The target is a cupin type-2 domain-containing protein, possibly just one domain of it.

Target sequence: MEYEVVDTDSVAEIEMAGIDQFPAGHKQLTAALGLDETHVNVWRYESGDSTAFHAHREQEEVFYVLEGEFEVTLGDPEDPETRRIGPGSAYAAGPEVGHGHEYLGDDEGLVLAIGAPPVDDTFRDPETL

Starting nanobody (VHH), numbered sequentially along the chain: QVQLVESGGGSVQAGGSLRLSCAASGTTSPLNTLGWFRQAPGKEREGVAALNRSWDIQYYADSVKGRFTVSLDNAKNTVYLQMNSLKPEDTALYYCAAREGSGFETFWEKEYDYWGQGTQVTVSA

Co-folded model of the target and the binder:
């Protein structure tokens, strides 16, 4: 694509079901903007929702909190670091770094997620993460 | 050589139901996500529903929420799309698709490795 502009209010949300403590839905800006070099999503969270702890083999990810308070878990699953962050804060995880975050509110949380390179290399192994 | 074989398409009156099936064969590694896309005349292809095995998560386009259900029969390596309360707007060519990656993004069609030929669904008023 050469360029694209989108209002996120005009992007259809993808609903998620089947497992507790996962995001309620997301908007795929990757597809809406026609991106080739990055993945970009806006994730929506309700009470009790989280992005489960995971890592990527090659992808670097950045998360920017748009709304709500979150607890971030980073690093070694046997001895992780945790931090609380709110709107205007960001965190990043490089390749093979375990990471996840939990929405701490009872209304609505929103997180912008950006990943590059645009590879599908997520892994989770509770015994090793 | 992975093959996706679709069945269950056809014509139905508005308010009716159809069940699409997609049998996957020829896999040498697990397919993480199996799902459904559709393309209406004059429109871009869009994601409809998908099931992510690794996370046991189902994804639905907002336009089909509460009407369509995706499910998997692991023994047959077959994904289904149960389509209820069909509307004329659901008329489209429906494609089965699958990908090996384990990421959370399920409707970005560029990440899907394998595609069926499509099956037509026509919903008359």
């Amino acid at each position: 694509m050469e360029y694209e502009v989108v209002d996120t209010d005009s992007v259809a949300e993808i609903e998620m079901a089947g497992i507790d403590q996962f995001p309620a839905g997301h908007k795929q800006l990757t597809a809406a903007l026609g991106l080739d070099e990055t993945h970009v999503n806006v994730w929506r969270y309700e009470s009790g929702d989280s992005t489960a702890f995971h890592a990527h083999r090659e992808q670097e990810e950045v998360f920017y909190v748009l709304e709500g308070e979150f607890e971030v878990t980073l690093g070694d699953p046997e001895d992780p670091e945790t931090r609380r962050i709110g709107p205007g804060s960001a965190y990043a995880a490089g390749p093979e770094v375990g990471h996840g975050h939990e929405y701490l509110g009872d209304d609505e949380g929103l997180v912008l997620a950006i990943g590059a390179p645009p590879v599908d290399d997520t892994f989770r192994d509770p015994e090793t993460l | 050589q992975v093959q996706l074989v679709e069945s269950g398409g056809g014509s139905v009156q508005a308010g009716g139901s159809l069940r699409l099936s997609c049998a996957a064969s020829g896999t040498t590694s697990p397919l993480n996500t199996l799902g459904w896309f559709r393309q209406a005349p004059g429109k871009e292809r869009e994601g409809v529903a998908a099931l992510n095995r690794s996370w046991d998560i189902q994804y639905y386009a907002d336009s089909v929420k509460g009407r369509f259900t995706v499910s998997l029969d692991n023994a047959k390596n077959t994904v289904y799309l149960q389509m209820n309360s069909l509307k004329p707007e659901d008329t489209a060519l429906y494609y089965c698709a699958a990908r090996e990656g384990s990421g959370f993004e399920t409707f970005w069609e560029k990440e899907y490795d394998y595609w069926g030929q499509g099956t037509q669904v026509t919903v008359s008023a």

All structures here are predicted, and every verdict on binding is computed from them rather than measured.

The first trial makes the change F104Y in the binder's CDR3, where Phe104 nestles against the target's Phe22, Trp43 and His54. This change is predicted to worsen binding greatly, and the model no longer settles on a reliable complex. Tyrosine adds only a hydroxyl, so this aromatic pocket may have no room or partner for a polar tip. The starting design remains the parent sequence, the best so far and the basis for the next trial.

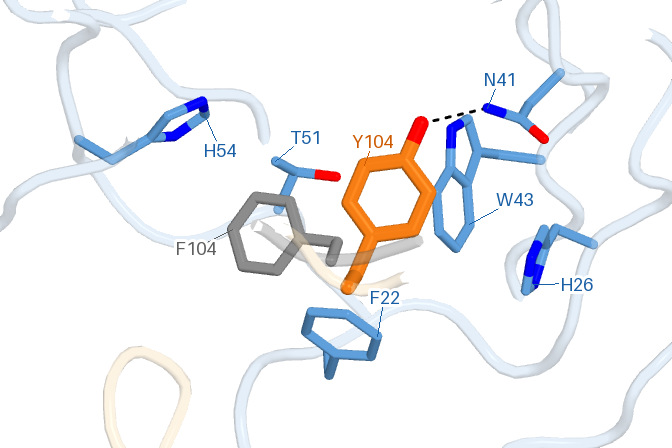
F104Y, with the old side chain in gray, the new one in orange and target residues, including Phe22, Trp43 and His54, in blue. In every panel, a dashed line is a polar contact in that particular model; only those that persist from model to model count as bonds in the text.

Trial 2, D56P, alters a CDR2 residue that only grazes the target's Ala17, Gly18 and Ile19. Per the model, binding moves sharply downward from the parent sequence, with no dependable placement of the binder. Proline restricts the backbone and lacks an amide hydrogen, so it may distort the loop that presents the binder's Trp55 and Ile57 to the target.

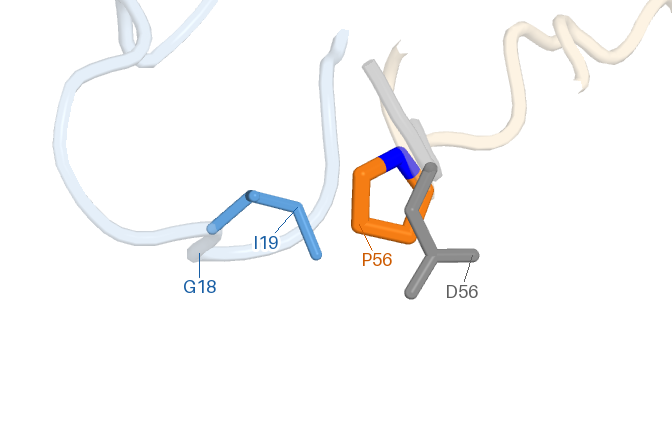
D56P beside target Gly18 and Ile19.

Trial 3 is S102D. In CDR3, Ser102 hydrogen-bonds through its backbone to target Asp120 and through its side chain to the backbone of target Thr122. With this change, the binder is expected to bind better. Yet Asp102 only brushes Thr122 and Phe123, and the binder's Gly103 loses its backbone bond to Asp120, so the contacts do not explain the gain. S102D joins the parent sequence.

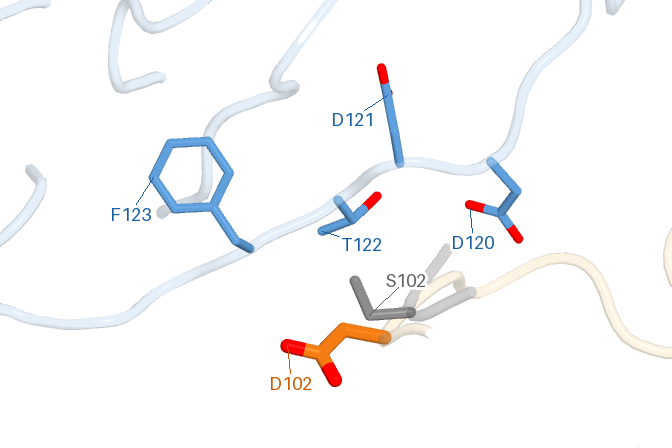
S102D with the target stretch from Asp120 to Phe123.

Trial 4, Y59R, replaces a CDR2 ring that rests on the target's Ile14, Met16 and His26. Owing to this change, the modelled complex weakens severely, and no trustworthy arrangement emerges. A flexible, charged arginine is probably a poor substitute for a flat ring on this largely nonpolar patch.

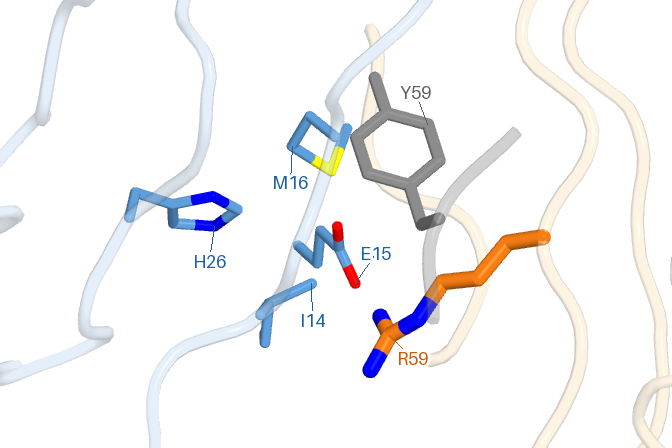
Y59R near target Ile14, Met16 and His26.

In trial 5, consider F104P. In the current parent sequence, Phe104 contacts the target's Phe22, Trp43, His54 and Thr122, and its backbone bonds to Asp120. The change is predicted to worsen binding. Pro104 still meets Trp43 and makes a backbone bond to His26, but gives up the other contacts. Its small ring probably cannot fill the space that phenylalanine occupies.

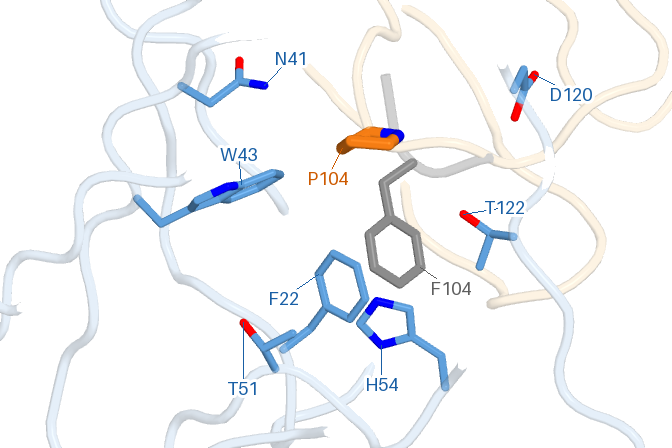
F104P among target Phe22, Trp43, His54, Asp120 and Thr122.

Trial 6 makes G103E at a CDR3 glycine in light contact with target Asp120 and Thr122. Computed binding falls far below that of the parent sequence. Glu103 presses against Asp120, bringing two negative charges together, and the binder's Phe104 loses touch with Thr122. Repulsion is a likely contributor, as is simple crowding where there was no side chain before.

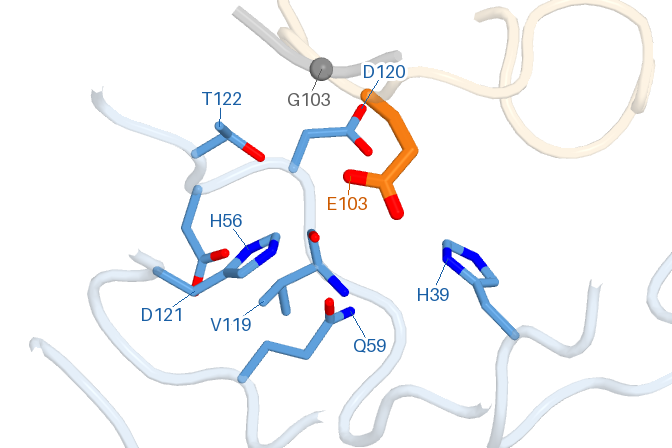
G103E with target Val119, Asp120, Asp121 and Thr122.

Trial 7 is W108F, at a CDR3 tryptophan lying against the target's Thr30, Ala31 and His39. If this change is made, the binder should bind about equally well, according to the prediction. Phe108 lets go of His39 but still covers Thr30 and Ala31 on a target helix, suggesting that one ring is enough here. The parent sequence keeps Trp108.

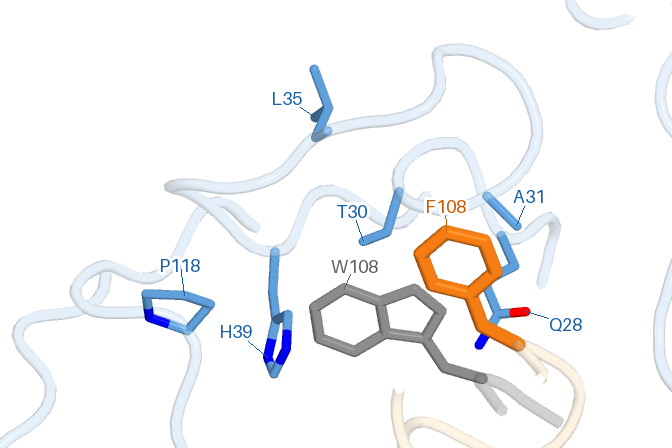
W108F beside target Thr30, Ala31 and His39.

Trial 8, E105V, removes a CDR3 glutamate that hydrogen-bonds to target His39 and Asn41, leans on His39 and bonds through its backbone to Asp120. As a result, the predicted complex weakens drastically, and the binder's position becomes uncertain. Valine is short and has no side-chain hydrogen-bonding group, so it probably leaves these polar target residues without a partner.

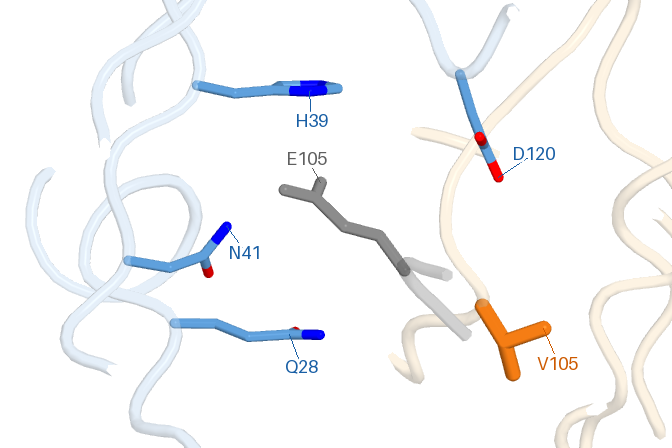
E105V with target Gln28, His39, Asn41 and Asp120.

For trial 9, consider Y59F, which takes the hydroxyl off the ring lying on target Ile14, Met16 and His26. It is predicted to improve binding. Phe59 keeps all three contacts, and this patch plausibly prefers a purely nonpolar ring. CDR3 also shifts: the binder's Phe104 trades His54 and Thr122 for Met16 and a backbone bond to Gln28, while its Glu105 reaches Thr30. Y59F is carried forward alongside S102D.

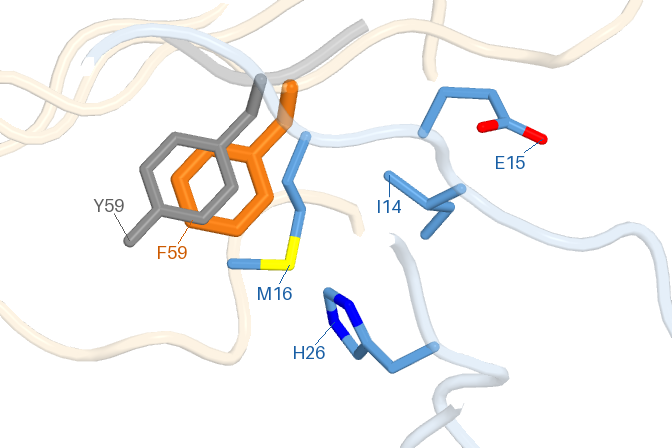
Y59F against target Ile14, Met16 and His26.

Trial 10, G101Y, puts a large ring at a CDR3 position that only skims target Asp120. Per the model, binding moves downward relative to the parent sequence. Tyr101 likewise makes little contact with Asp120, so the contacts offer no clear cause. The loop may depend on glycine's backbone freedom or small size.

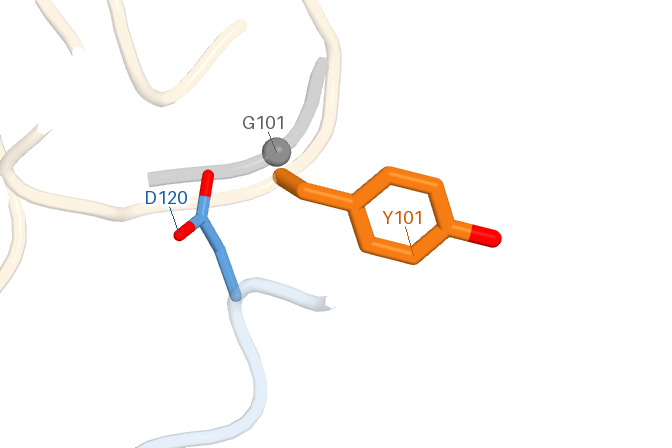
G101Y next to target Asp120.

Trial 11 combines N32G/W108Y. Asn32, in CDR1, has no lasting contact with the target, while Trp108 now lies on target Ala31 and Gly34 and hydrogen-bonds to the backbone of Leu35. With both changes, the binder is expected to bind better.

Gly32 also stays clear of the target. Tyr108 covers Thr30, Ala31 and Gly34 and bonds to the backbones of both Gly34 and Leu35, and the binder's Thr106 gains a backbone bond to Gln28. A ring tipped with a hydroxyl seems well suited to this junction of helix and loop, but neither change is tested alone, so the credit belongs to the pair. Both enter the parent sequence.

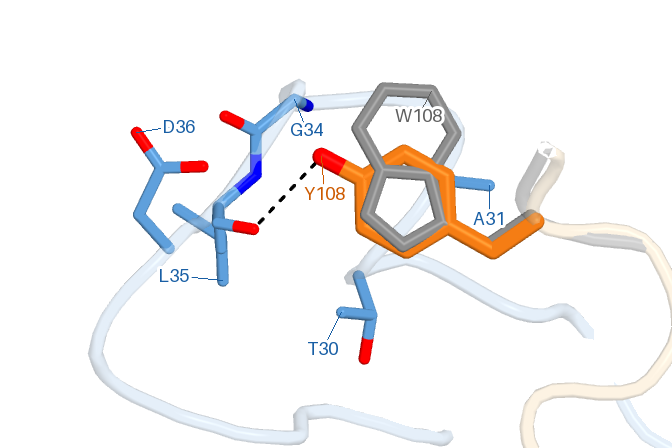
W108Y with target Thr30, Ala31, Gly34 and Leu35.

Trial 12 is F107E, at a CDR3 residue whose ring touches target Ile14 and whose backbone bonds to Gln28. Owing to this change, the modelled complex becomes much weaker, with no convincing binding geometry. The likely cost is exchanging a nonpolar cover for Ile14 for a charged group that prefers to stay in water.

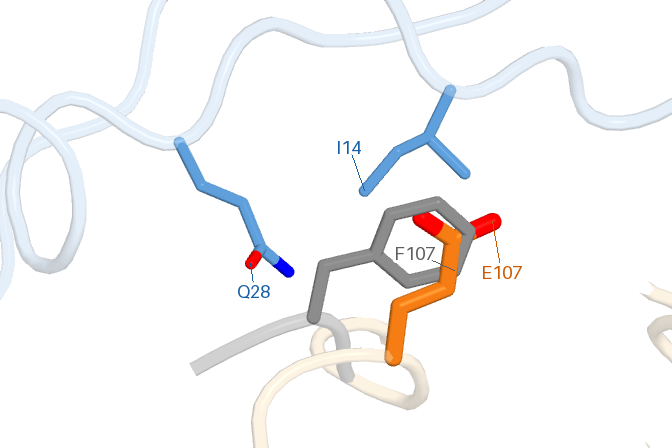
F107E near target Ile14 and Gln28.

In trial 13, consider Y108A, which removes the ring spanning target Thr30, Ala31 and Gly34 along with its bonds to the Gly34 and Leu35 backbones. It is predicted to worsen binding. Ala108 reaches only Ala31, and a new bond from the binder's Lys110 to the Gly34 backbone does not make up the difference. Since tryptophan, phenylalanine and tyrosine all serve here, aromatic coverage seems to be the common requirement.

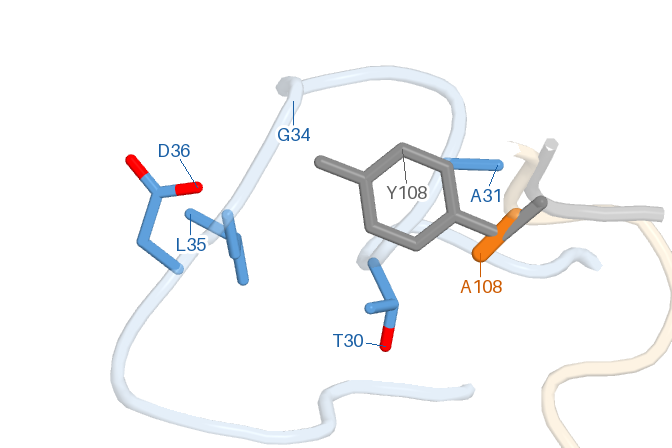
Y108A with target Thr30, Ala31, Gly34 and Leu35.

Trial 14 pairs G103F/F104L. In the parent sequence, the Gly103 backbone bonds to target Asp120, while Phe104 sits against Phe22 and Trp43 and makes a backbone bond to Gln28. Computed binding moves downward. Phe103 loses the Asp120 bond, and Leu104 retains Trp43 and Gln28 but misses Phe22. The blame cannot be divided, though the result agrees with earlier trials favoring glycine and phenylalanine at these positions.

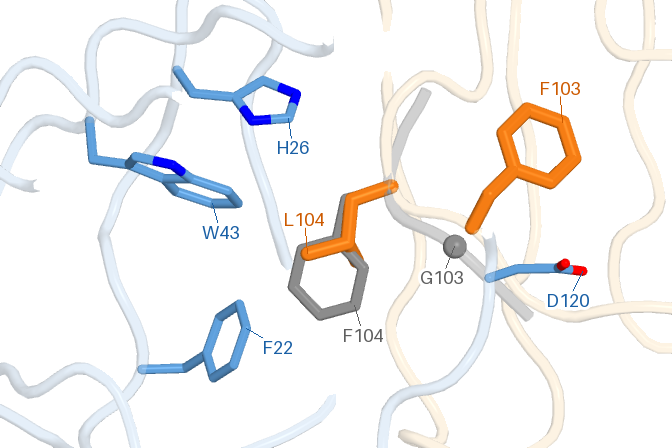
G103F/F104L among target Phe22, His26, Trp43 and Asp120.

Trial 15, T106L, alters a CDR3 threonine that holds target Gln28 by both backbone and side-chain hydrogen bonds. If this change is made, the binder is predicted to bind far worse. Leu106 hardly reaches Gln28, and the backbone bond from the binder's Phe104 to that residue disappears too. The small, polar threonine probably helps hold this whole stretch of loop in place.

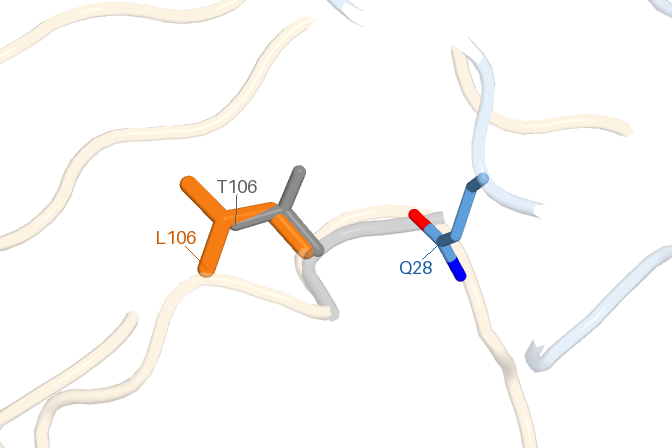
T106L beside target Gln28.

Trial 16 makes S54F/G101Y. Ser54 in CDR2 has only a glancing contact with target Arg124, as Gly101 does with Asp120. With the pair, the modelled complex weakens greatly. Both rings find partners: Phe54 meets Thr122, Phe123 and Arg124, and Tyr101 meets Val119 and Asp121. However, the binder's Gln58 and Tyr60 lose their backbone bonds to target Ala17 and Glu15. The added bulk may tilt the binder away from that strand, costing more than the new contacts supply.

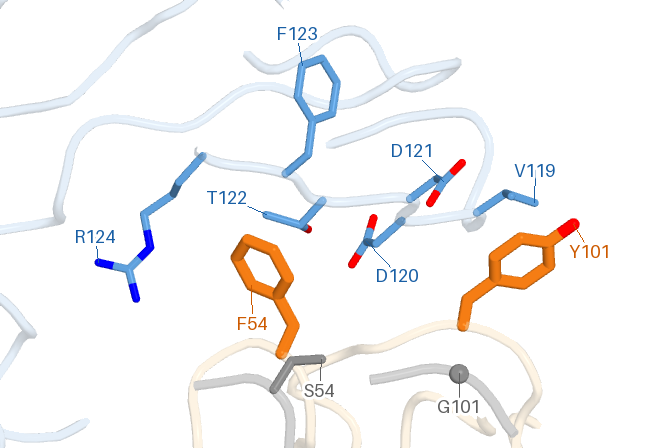
S54F/G101Y along the target stretch from Val119 to Arg124.

In trial 17, consider G101Y alone, now in a parent sequence carrying N32G/W108Y, where Gly101 still just skims target Asp120. It is predicted to worsen binding greatly. Tyr101 reaches Val119, but the binder's Phe59 loses contact with His26. Tyrosine has now fared poorly here in both backgrounds, which supports a need for glycine's flexibility or size. It also means the previous loss cannot be pinned on S54F.

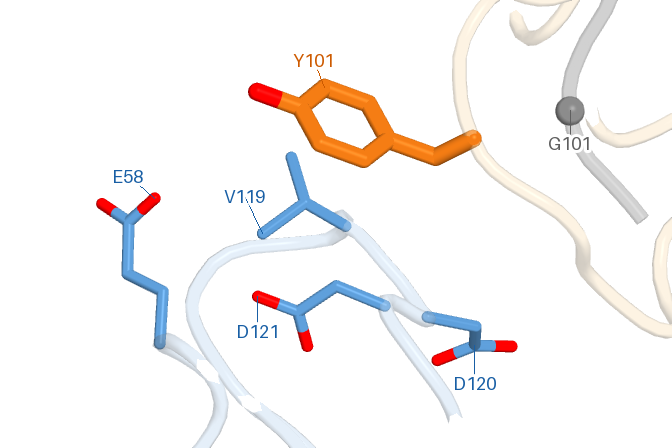
G101Y with target Val119, Asp120 and Asp121.

Trial 18, F59H, changes the ring resting on target Ile14, Met16 and His26. Per the model, binding drops steeply from the parent sequence. His59 keeps Ile14 and Met16 but loses His26, and the flanking binder residues Gln58 and Tyr60 lose their backbone bonds to Ala17 and Glu15. Taken with arginine, tyrosine and phenylalanine, this suggests that the site needs a ring and favors the least polar one.

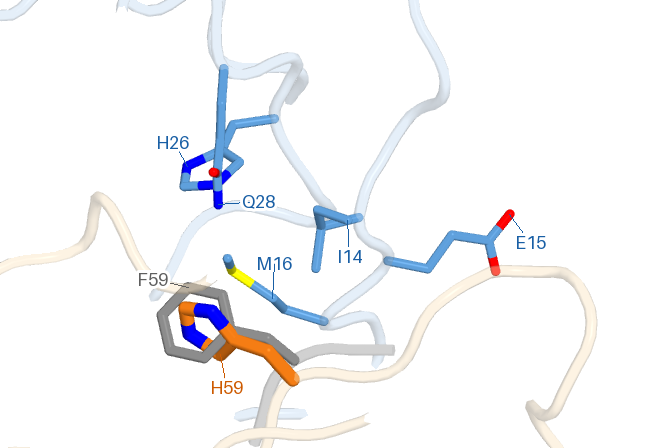
F59H near target Ile14, Glu15, Met16 and His26.

The best design overall is the parent sequence reached in trial 11, carrying N32G/Y59F/S102D/W108Y. It is predicted to bind far better than the starting nanobody, and its interface is modelled with confidence.

Final sequence: QVQLVESGGGSVQAGGSLRLSCAASGTTSPLGTLGWFRQAPGKEREGVAALNRSWDIQFYADSVKGRFTVSLDNAKNTVYLQMNSLKPEDTALYYCAAREGDGFETFYEKEYDYWGQGTQVTVSA

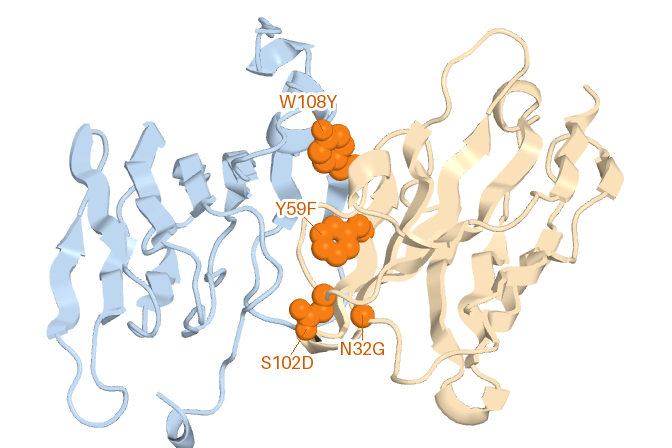
The whole final complex, with the target in pale blue, the binder in pale orange and the side chains that differ from the start as orange spheres.

For this target, the predictions favor a binder that grips through CDR2 and CDR3. On the CDR2 side, phenylalanine at 59 covers target Ile14, Met16 and His26, between the backbone bonds that binder residues 58 and 60 make to the target strand. The binder's Trp55 and Ile57 add packing around target Phe22, and its Lys65, Arg99 and Lys110 form salt bridges with target Glu15, Asp120 and Asp36, although no trial tests those five positions.

In CDR3, the predictions favor phenylalanine at 104 against target Phe22 and Trp43, phenylalanine at 107 against Ile14, and an aromatic ring at 108 over Thr30 and Ala31, with tyrosine also reaching the nearby backbone. Between these rings belong polar partners: glutamate at 105 for target Thr30, His39 and Asn41, and threonine at 106 for Gln28. Aspartate is favored over serine at 102, for reasons the contacts leave open.

The predictions argue against proline at 56 or 104, a hydroxyl on the ring at 104, arginine or histidine at 59, a negative charge at 107, and nonpolar replacements at 105 or 106. They also favor keeping the glycines at 101 and 103, where the larger side chains tried bring no benefit even when they touch more of the target.